# Mutating a minibinder against a nuclear transport factor 2 family protein

Target, a nuclear transport factor 2 family protein from Nocardiopsis alba: MVVRMNGETAASAVAGFISIWNERDPKARRAAGERVLAPNVVYVDPEISAEGLAAFDAYVDTWQRSFPGMNFHFKEVRAHHDLVHFEWGFGRPGGEVVAEGWDAMTLGDQGIARVYGFFA

Starting binder: MKRRLSSITAEELLEMISNFREQVRNGEVDSGGSPLFRILKKIFLLYVRENGNDDEISRAFSELLRVR

The two are predicted to dock like this:
């Protein structure tokens, strides 16, 4: 089965991806990653290049331990073919945004295959 | 001023600083140029803006700068 790209599919993929970063229960977070990400996902940002679910999950854990109580939000989802781009912000709910950026992702048959993150 | 860094406490900020220092020591993050460090610095500066200087927090942040 091939993941088909449309606005609803792209927005759902981004929402799923962001939910991993905002889930602080380790078991639930890992389960969310397994539902959303391809098993061989590659995640790259200026800090890390992580290959596979375990490496990605460890990085999310590092991030969450660095910033207790802070969540990602997303906006401006754009997509074509298997490519998805979205803008994100980071901070306390209702508080000041302390980081912003953009991610590009590719969608594959088994979930999000690649993610490339950039900071503003 | 748009938004405040409302509800963050001194204890929470000290925890963030301590966690980041440990993560650098463990090789989980790079202290030089790390986007996580840049974010932590912004949080620290916003905290000082809203609450004034705190000797314990300022000392903790200064020691973080010496990790590399």
């Amino acid at each position: 089965m091939v993941v088909r790209m449309n606005g609803e599919t792209a927005a759902s993929a981004v929402a799923g991806f962001i939910s991993i970063w905002n889930e602080r229960d380790p078991k639930a977070r890992r389960a969310a990653g397994e539902r959303v990400l391809a098993p061989n996902v590659v995640y790259v940002d200026p800090e890390i290049s992580a290959e596979g679910l375990a490496a990605f999950d460890a990085y999310v854990d590092t991030w969450q331990r660095s910033f207790p109580g802070m969540n990602f939000h997303f906006k401006e989802v754009r997509a074509h073919h298997d490519l998805v781009h979205f803008e994100w912000g980071f901070g306390r709910p209702g508080g000041e945004v302390v980081a912003e950026g953009w991610d590009a992702m590719t969608l594959g048959d088994q979930g999000i295959a690649r993610v490339y993150g950039f900071f503003a | 001023m748009k938004r405040r860094l409302s509800s963050i406490t001194a204890e929470e900020l000290l925890e963030m600083i301590s966690n980041f220092r440990e993560q650098v020591r463990n090789g989980e993050v790079d202290s030089g140029g790390s986007p996580l460090f840049r974010i932590l610095k912004k949080i620290f500066l916003l905290y000082v803006r809203e609450n004034g200087n705190d000797d314990e927090i300022s000392r903790a942040f200064s020691e973080l700068l010496r990790v590399r």

None of these binders was made or assayed, so every structure and binding effect is a computed prediction.

## 1. R4Y, E12W and E28Q

In the starting binder, R4 shared a backbone hydrogen bond with the target's E96, while E12 and E28 formed salt bridges with the target's R92 and R65. Replacing all three was predicted to weaken binding.

W12 lay against target residues S66, F67 and P68, but Y4 had no lasting contact and Q28 only grazed the target's E47. The new packing may not have repaid the lost polar contacts.

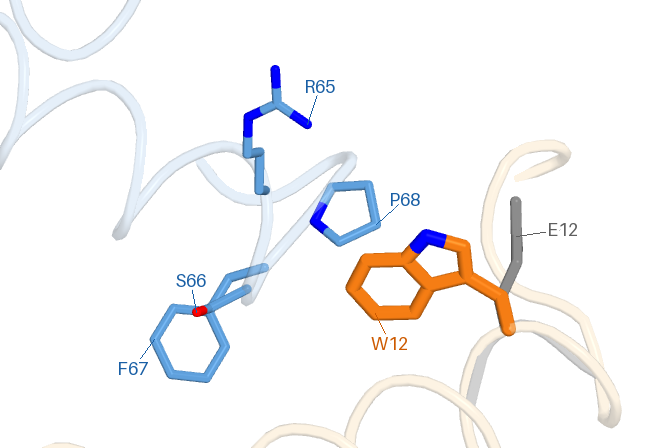
E12W near target R65, S66, F67 and P68, with the old binder overlaid on the new pose, the old side chain gray, the new one orange and target residues blue. These views use one predicted model apiece and draw its polar contacts as dashes; the text goes by what most predictions agree on, which may be fewer bonds.

## 2. I39F

I39, in the binder's second helix, sat in a hydrophobic patch formed by the target's W63, F67, F90, V98 and A99. Phenylalanine here weakened predicted binding.

The ring reached target W88 and F119 but left V98, and binder loop residues R4, V29 and D30 lost contacts. The bulkier side chain probably shifted how the binder sat.

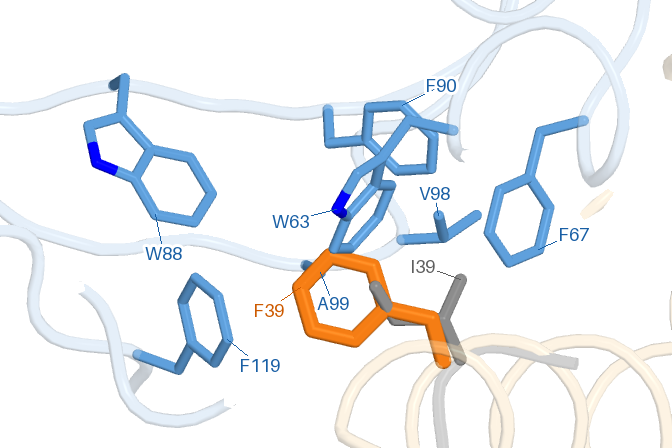
I39F among target W63, F67, W88, F90, V98, A99 and F119.

## 3. E12R, V29I and L46Y

This mutant altered E12, the partner of target R92, along with V29 and L46, which rested on target E47 and E96. Binding was predicted to be much weaker.

No reliable bound arrangement emerged. An arginine facing the target's R92 could be repelled, but that is conjecture with three mutations present.

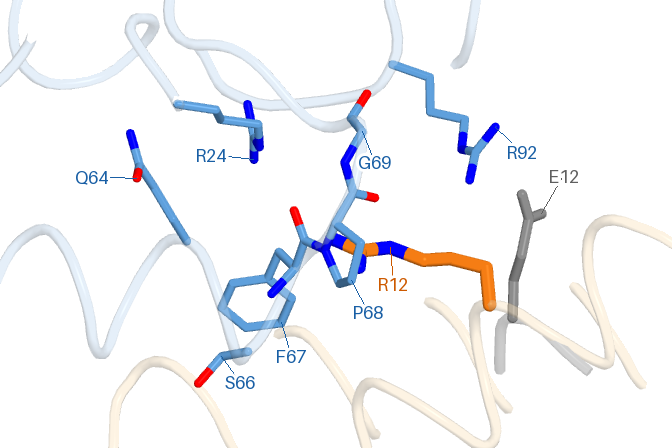
E12R near target S66, F67, P68 and R92, with the mutant overlaid on the earlier design's pose.

## 4. E12Y, P35W and I43M

Besides E12, this mutant changed two residues of the second helix: P35, which touched target E47 and F119, and I43, which touched target F67, M70 and V98. The combination was predicted to weaken binding.

Again the binder could not be placed with confidence, so contacts offered no explanation.

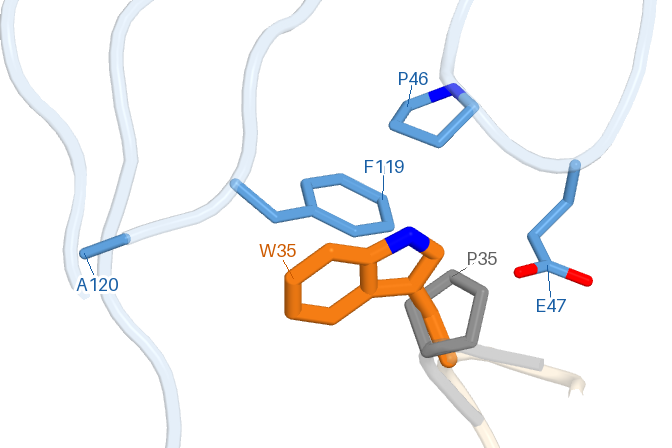
P35W beside target P46, E47, F119 and A120.

## 5. S34T, P35A and L36A

These mutations spanned the start of the second helix. S34 hydrogen-bonded to target E47, P35 lay against E47 and F119, and L36 covered target W63 and F67. Predicted binding weakened.

A35 gained a backbone hydrogen bond to E47, but T34 hardly reached that glutamate and A36 kept only F67. Less coverage of the aromatic patch and a looser hold on E47 may both have contributed.

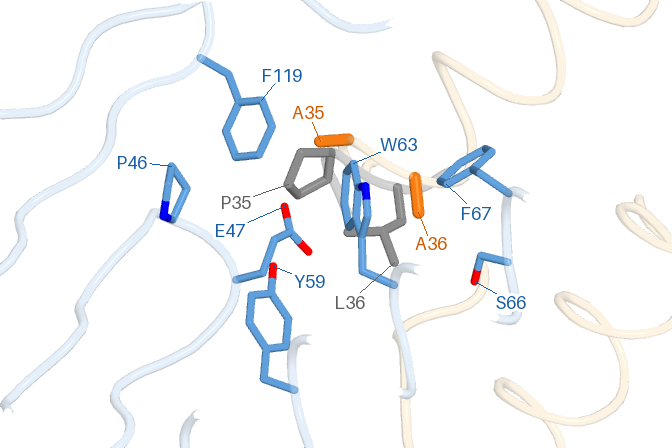
P35A and L36A near target E47, W63, F67 and F119.

## 6. L36K

The leucine on the target's W63 and F67 became lysine. This was predicted to strengthen binding, and the mutant became the running best.

K36 still touched both rings and added a salt bridge to target E47 and a hydrogen bond to target T62. Lysine probably suited this border between nonpolar and polar surface: its carbon chain could cover the rings while its charged tip found partners. The gain came despite binder D30 losing its backbone hydrogen bond to E47.

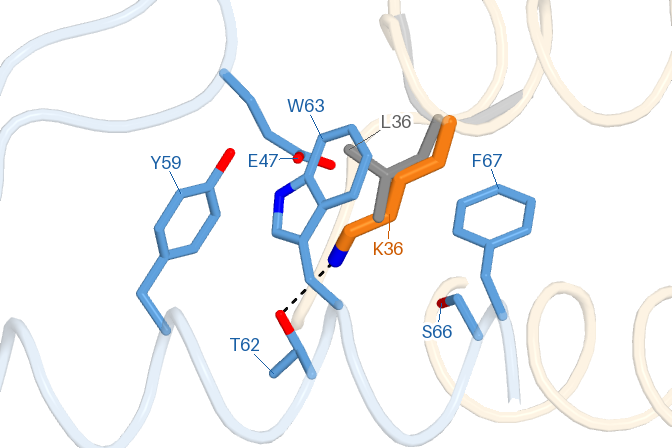
L36K among target E47, T62, W63 and F67.

## 7. Q23L, G33S and R66A

Q23, in the binder's first helix, hydrogen-bonded to the target's S66 and the backbone of T62. The binder's G33 and R66 had no persistent contacts. Together the mutations strengthened predicted binding, and all three joined K36 in the running best.

L23 packed against target T62 and S66, while S33 and A66 stayed off the interface. Nonpolar packing may have served better than exposed hydrogen bonds, which compete with water, but effects of the other two mutations on the binder's shape could not be excluded.

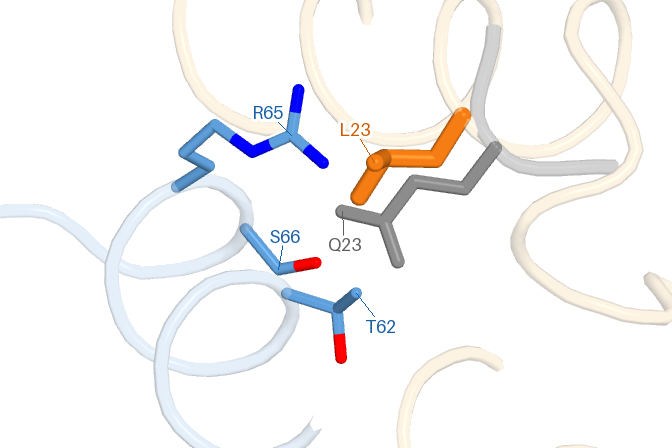
Q23L beside target T62, R65 and S66.

## 8. N19D, L23S and K36R

N19 hydrogen-bonded to the backbone of target R65, L23 lay on target T62 and S66, and K36 linked target E47, T62 and the aromatic patch. Changing all three was predicted to weaken binding relative to the running best.

R36 kept the salt bridge and added hydrogen bonds, D19 switched to target S66, and S23 lost touch with the target. Losing the leucine's packing was one plausible cause, though arginine was never tested alone.

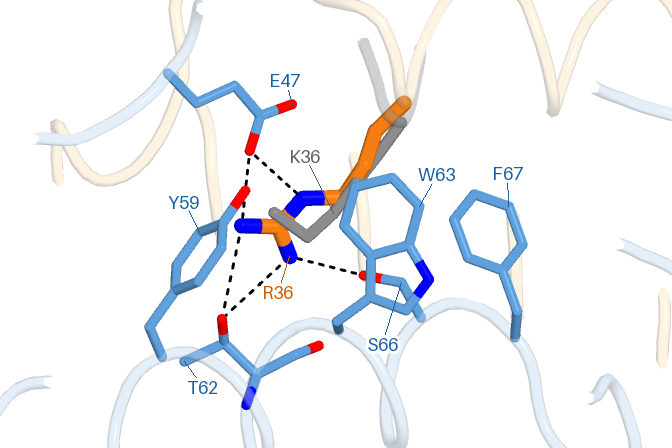
K36R among target E47, T62, W63, S66 and F67.

## 9. R4F, P35N and L46Y

R4 now only brushed the target's E96, against which L46 packed, and P35 touched target E47, W63 and F119. The triple mutant's predicted binding was weaker.

F4 engaged E96, but Y46 scarcely did. N35 made a backbone hydrogen bond to E47 but left W63, while binder S34 and K36 lost their hydrogen bonds to target E47 and T62. A disturbed helix start may have been partly responsible.

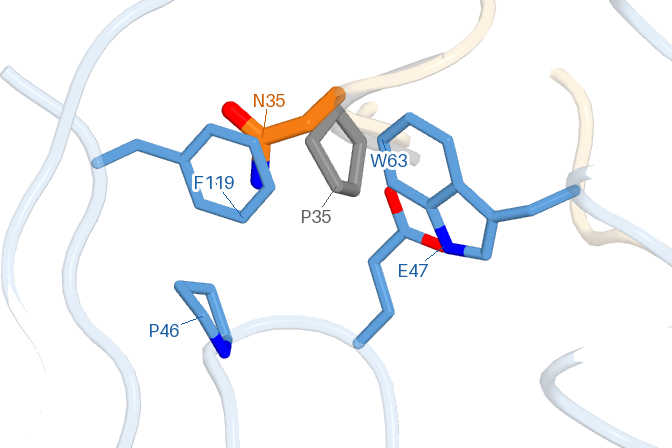
P35N near target P46, E47, W63 and F119.

## 10. R3P, M16R and R49A

R3 grazed the target's G95, M16 rested on target M70, and R49 formed a salt bridge with target E96. These mutations were predicted to weaken binding greatly.

P3 remained peripheral and A49 made no contact. R16 hydrogen-bonded to the backbone of target P68 but brought its positive charge near target R92. Repulsion in a spot that had held a nonpolar side chain was a likely, though not isolated, cause.

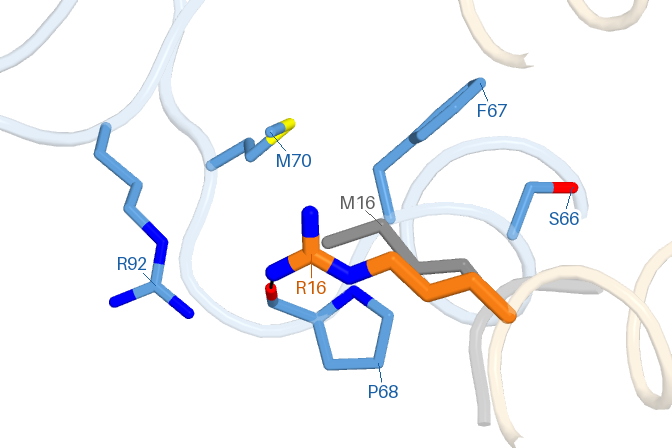
M16R near target F67, P68, M70 and R92.

## 11. V29R

V29, in the loop between the binder's first two helices, lightly touched target E47 and T62. Arginine was predicted to weaken binding.

R29 found no stable partner, and its neighbor E28 lost the salt bridge to target R65. The mutation may have rearranged the loop or competed for E28.

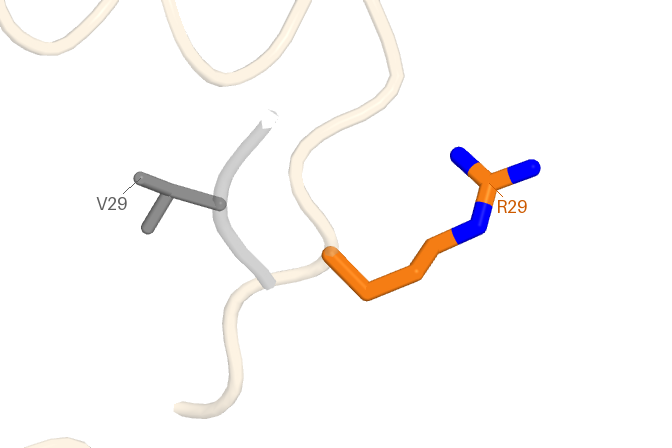
V29R, with the old binder overlaid on the new pose and no target residue close enough to draw.

## 12. R38A

R38, in the second helix, only skimmed the target's A120. Trimming it to alanine left predicted binding about the same, and the mutation was not kept.

A38 made no contact, suggesting that the arginine's glancing touch had mattered little.

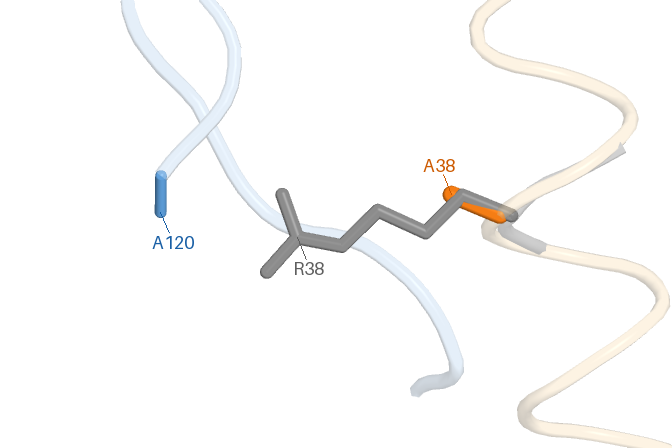
R38A beside target A120.

## 13. R49S

Serine replaced the arginine that paired with the target's E96. Predicted binding was essentially unchanged, and the running best retained R49.

The salt bridge vanished, but so did an unfavorable approach of binder E50 to E96. The two effects may have canceled, or the bridge may have been worth little. This also made R49A a less likely explanation for mutant 10.

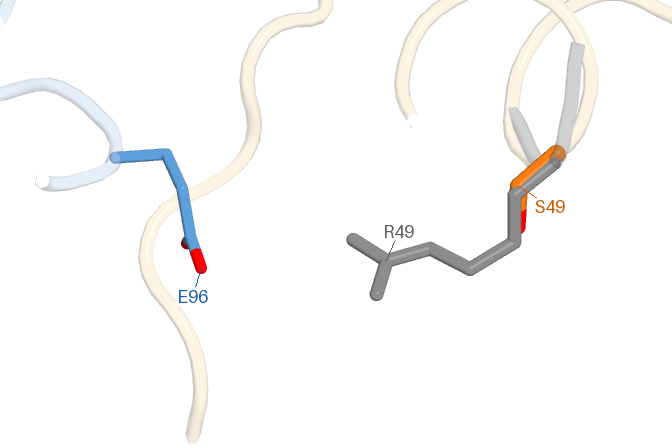
R49S beside target E96.

## 14. K36N

The lysine spanning target E47, T62, W63 and F67 became asparagine. A large weakening of binding was predicted.

N36 still touched both rings and hydrogen-bonded to target S66, but lost E47 and T62. Polarity alone was apparently not enough, and lysine's reach and charge seemed to matter. Asparagine probably also covered the rings less well than the original leucine.

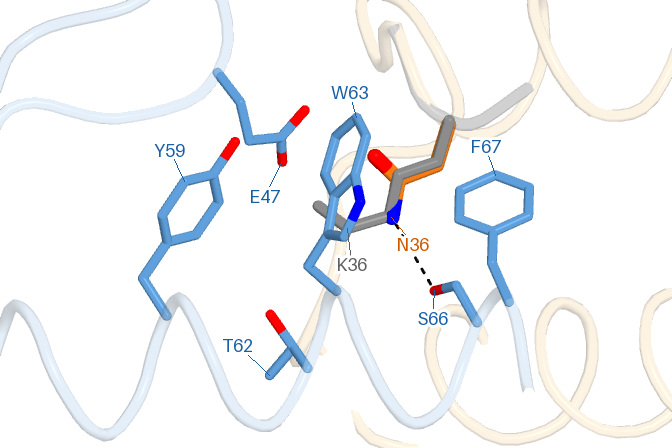
K36N among target E47, T62, W63, S66 and F67.

## 15. P35R

Only P35, which lay on target E47, W63 and F119, changed here. Arginine weakened predicted binding.

R35 bonded to E47 through its backbone but formed no salt bridge and left W63. As in mutant 9, binder S34 and K36 each lost a hydrogen bond. Proline's rigid ring, well suited to a helix start, may have held these neighbors in place.

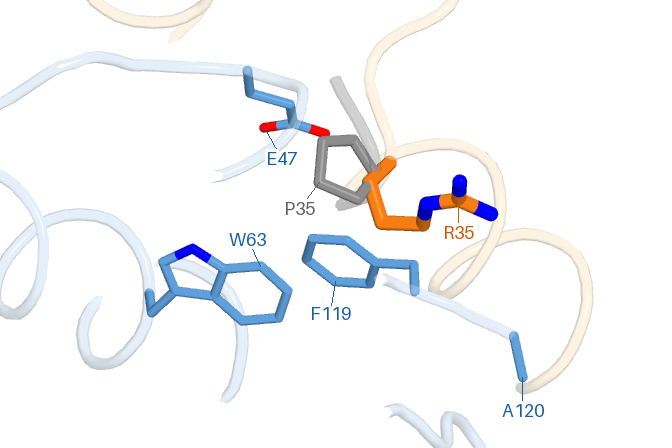
P35R near target E47, W63, F119 and A120.

## 16. F20I

F20, in the first helix, made only marginal contact with the target's S66. Isoleucine was predicted to strengthen binding and was carried into the running best.

I20 packed on target S66 and F67. Binder I8 and L23 gained contacts with target R92 and R65, and D30 recovered its backbone hydrogen bond to target E47. The smaller, branched side chain probably let the helix settle more snugly.

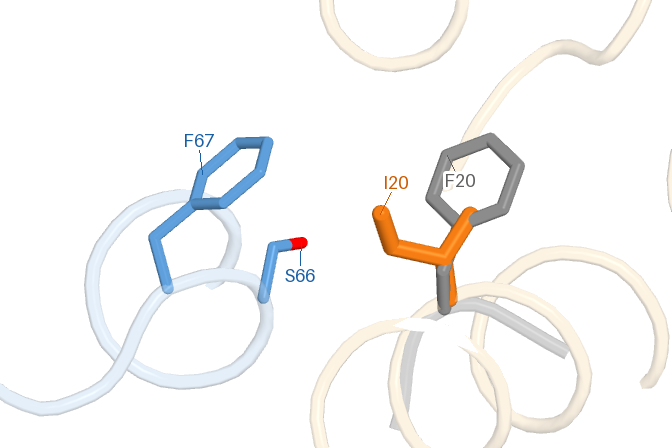
F20I beside target S66 and F67.

## 17. E12L, L23T and L46D

E12 paired with target R92, L23 lay on target R65 and S66, and L46 rested on target E96. The three substitutions were predicted to weaken binding.

L12 packed on target P68 and R92, T23 barely reached its former partners, and D46 placed a negative charge beside E96. Both lost packing and repulsion could have contributed.

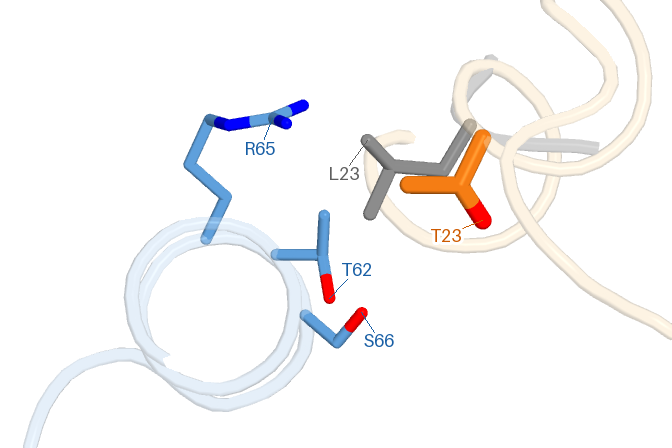
L23T near target T62, R65 and S66.

## 18. S6A, E12L and R49Q

S6 brushed the target's G94 and G95, while E12 and R49 formed salt bridges with target R92 and E96. Predicted binding stayed about level, and the mutations were not adopted.

A6 and Q49 made no lasting contacts, and L12 lay on target P68. Neither salt bridge appeared essential, which pointed toward L23T or L46D as the trouble in mutant 17.

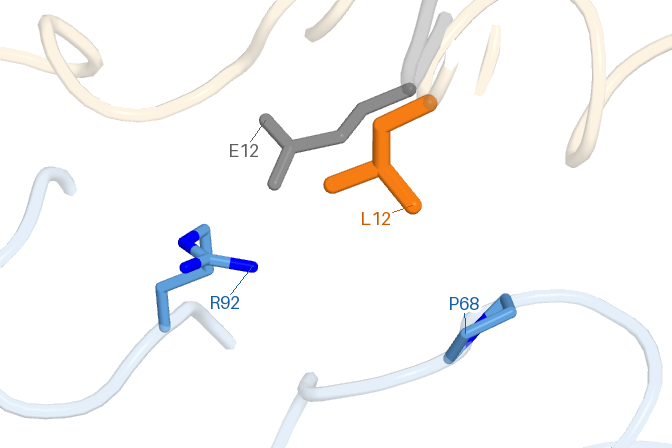
E12L near target P68 and R92.

## What the target wants from a binder

The best design was mutant 16, carrying F20I, Q23L, G33S, L36K and R66A. Its interface was modeled with confidence, and it was predicted to bind much more strongly than the starting binder.

Final binder: MKRRLSSITAEELLEMISNIRELVRNGEVDSGSSPKFRILKKIFLLYVRENGNDDEISRAFSELLAVR

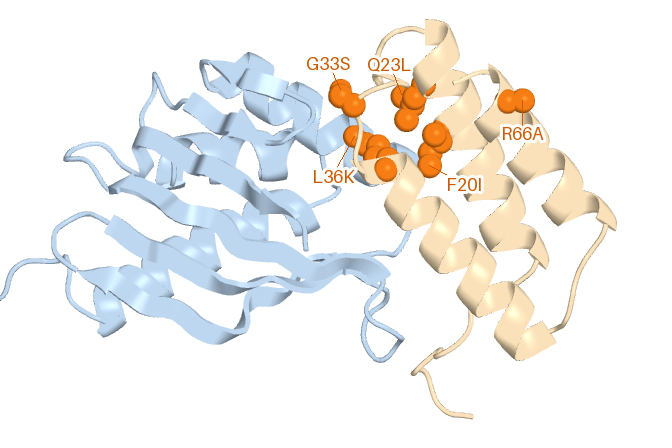
The final complex, with the target pale blue, the binder pale orange and side chains that differ from the start as orange spheres.

The predictions favor aliphatic side chains over the target's hydrophobic patch around W63, F67, M70, F90 and V98. Binder M16, I20, I39 and I43 supplied these, and isoleucine outperformed phenylalanine at both 20 and 39. Leucine at 23, against target R65 and S66, also appeared favorable, though it was never changed alone.

At the patch's edge, the predictions favor lysine at binder position 36, long enough to cross the rings and pair with target E47. They also favor proline at 35, with S34 and the preceding loop left in place to engage target E47 and R65. Binder R38 and the salt bridges from E12 and R49 seemed dispensable.

The changes to avoid are a short side chain at 36, extra bulk at 39 and arginine at 29 or 35. Combined mutations suggest, less firmly, avoiding small polar residues at 23, positive charge near target R92 and negative charge near target E96.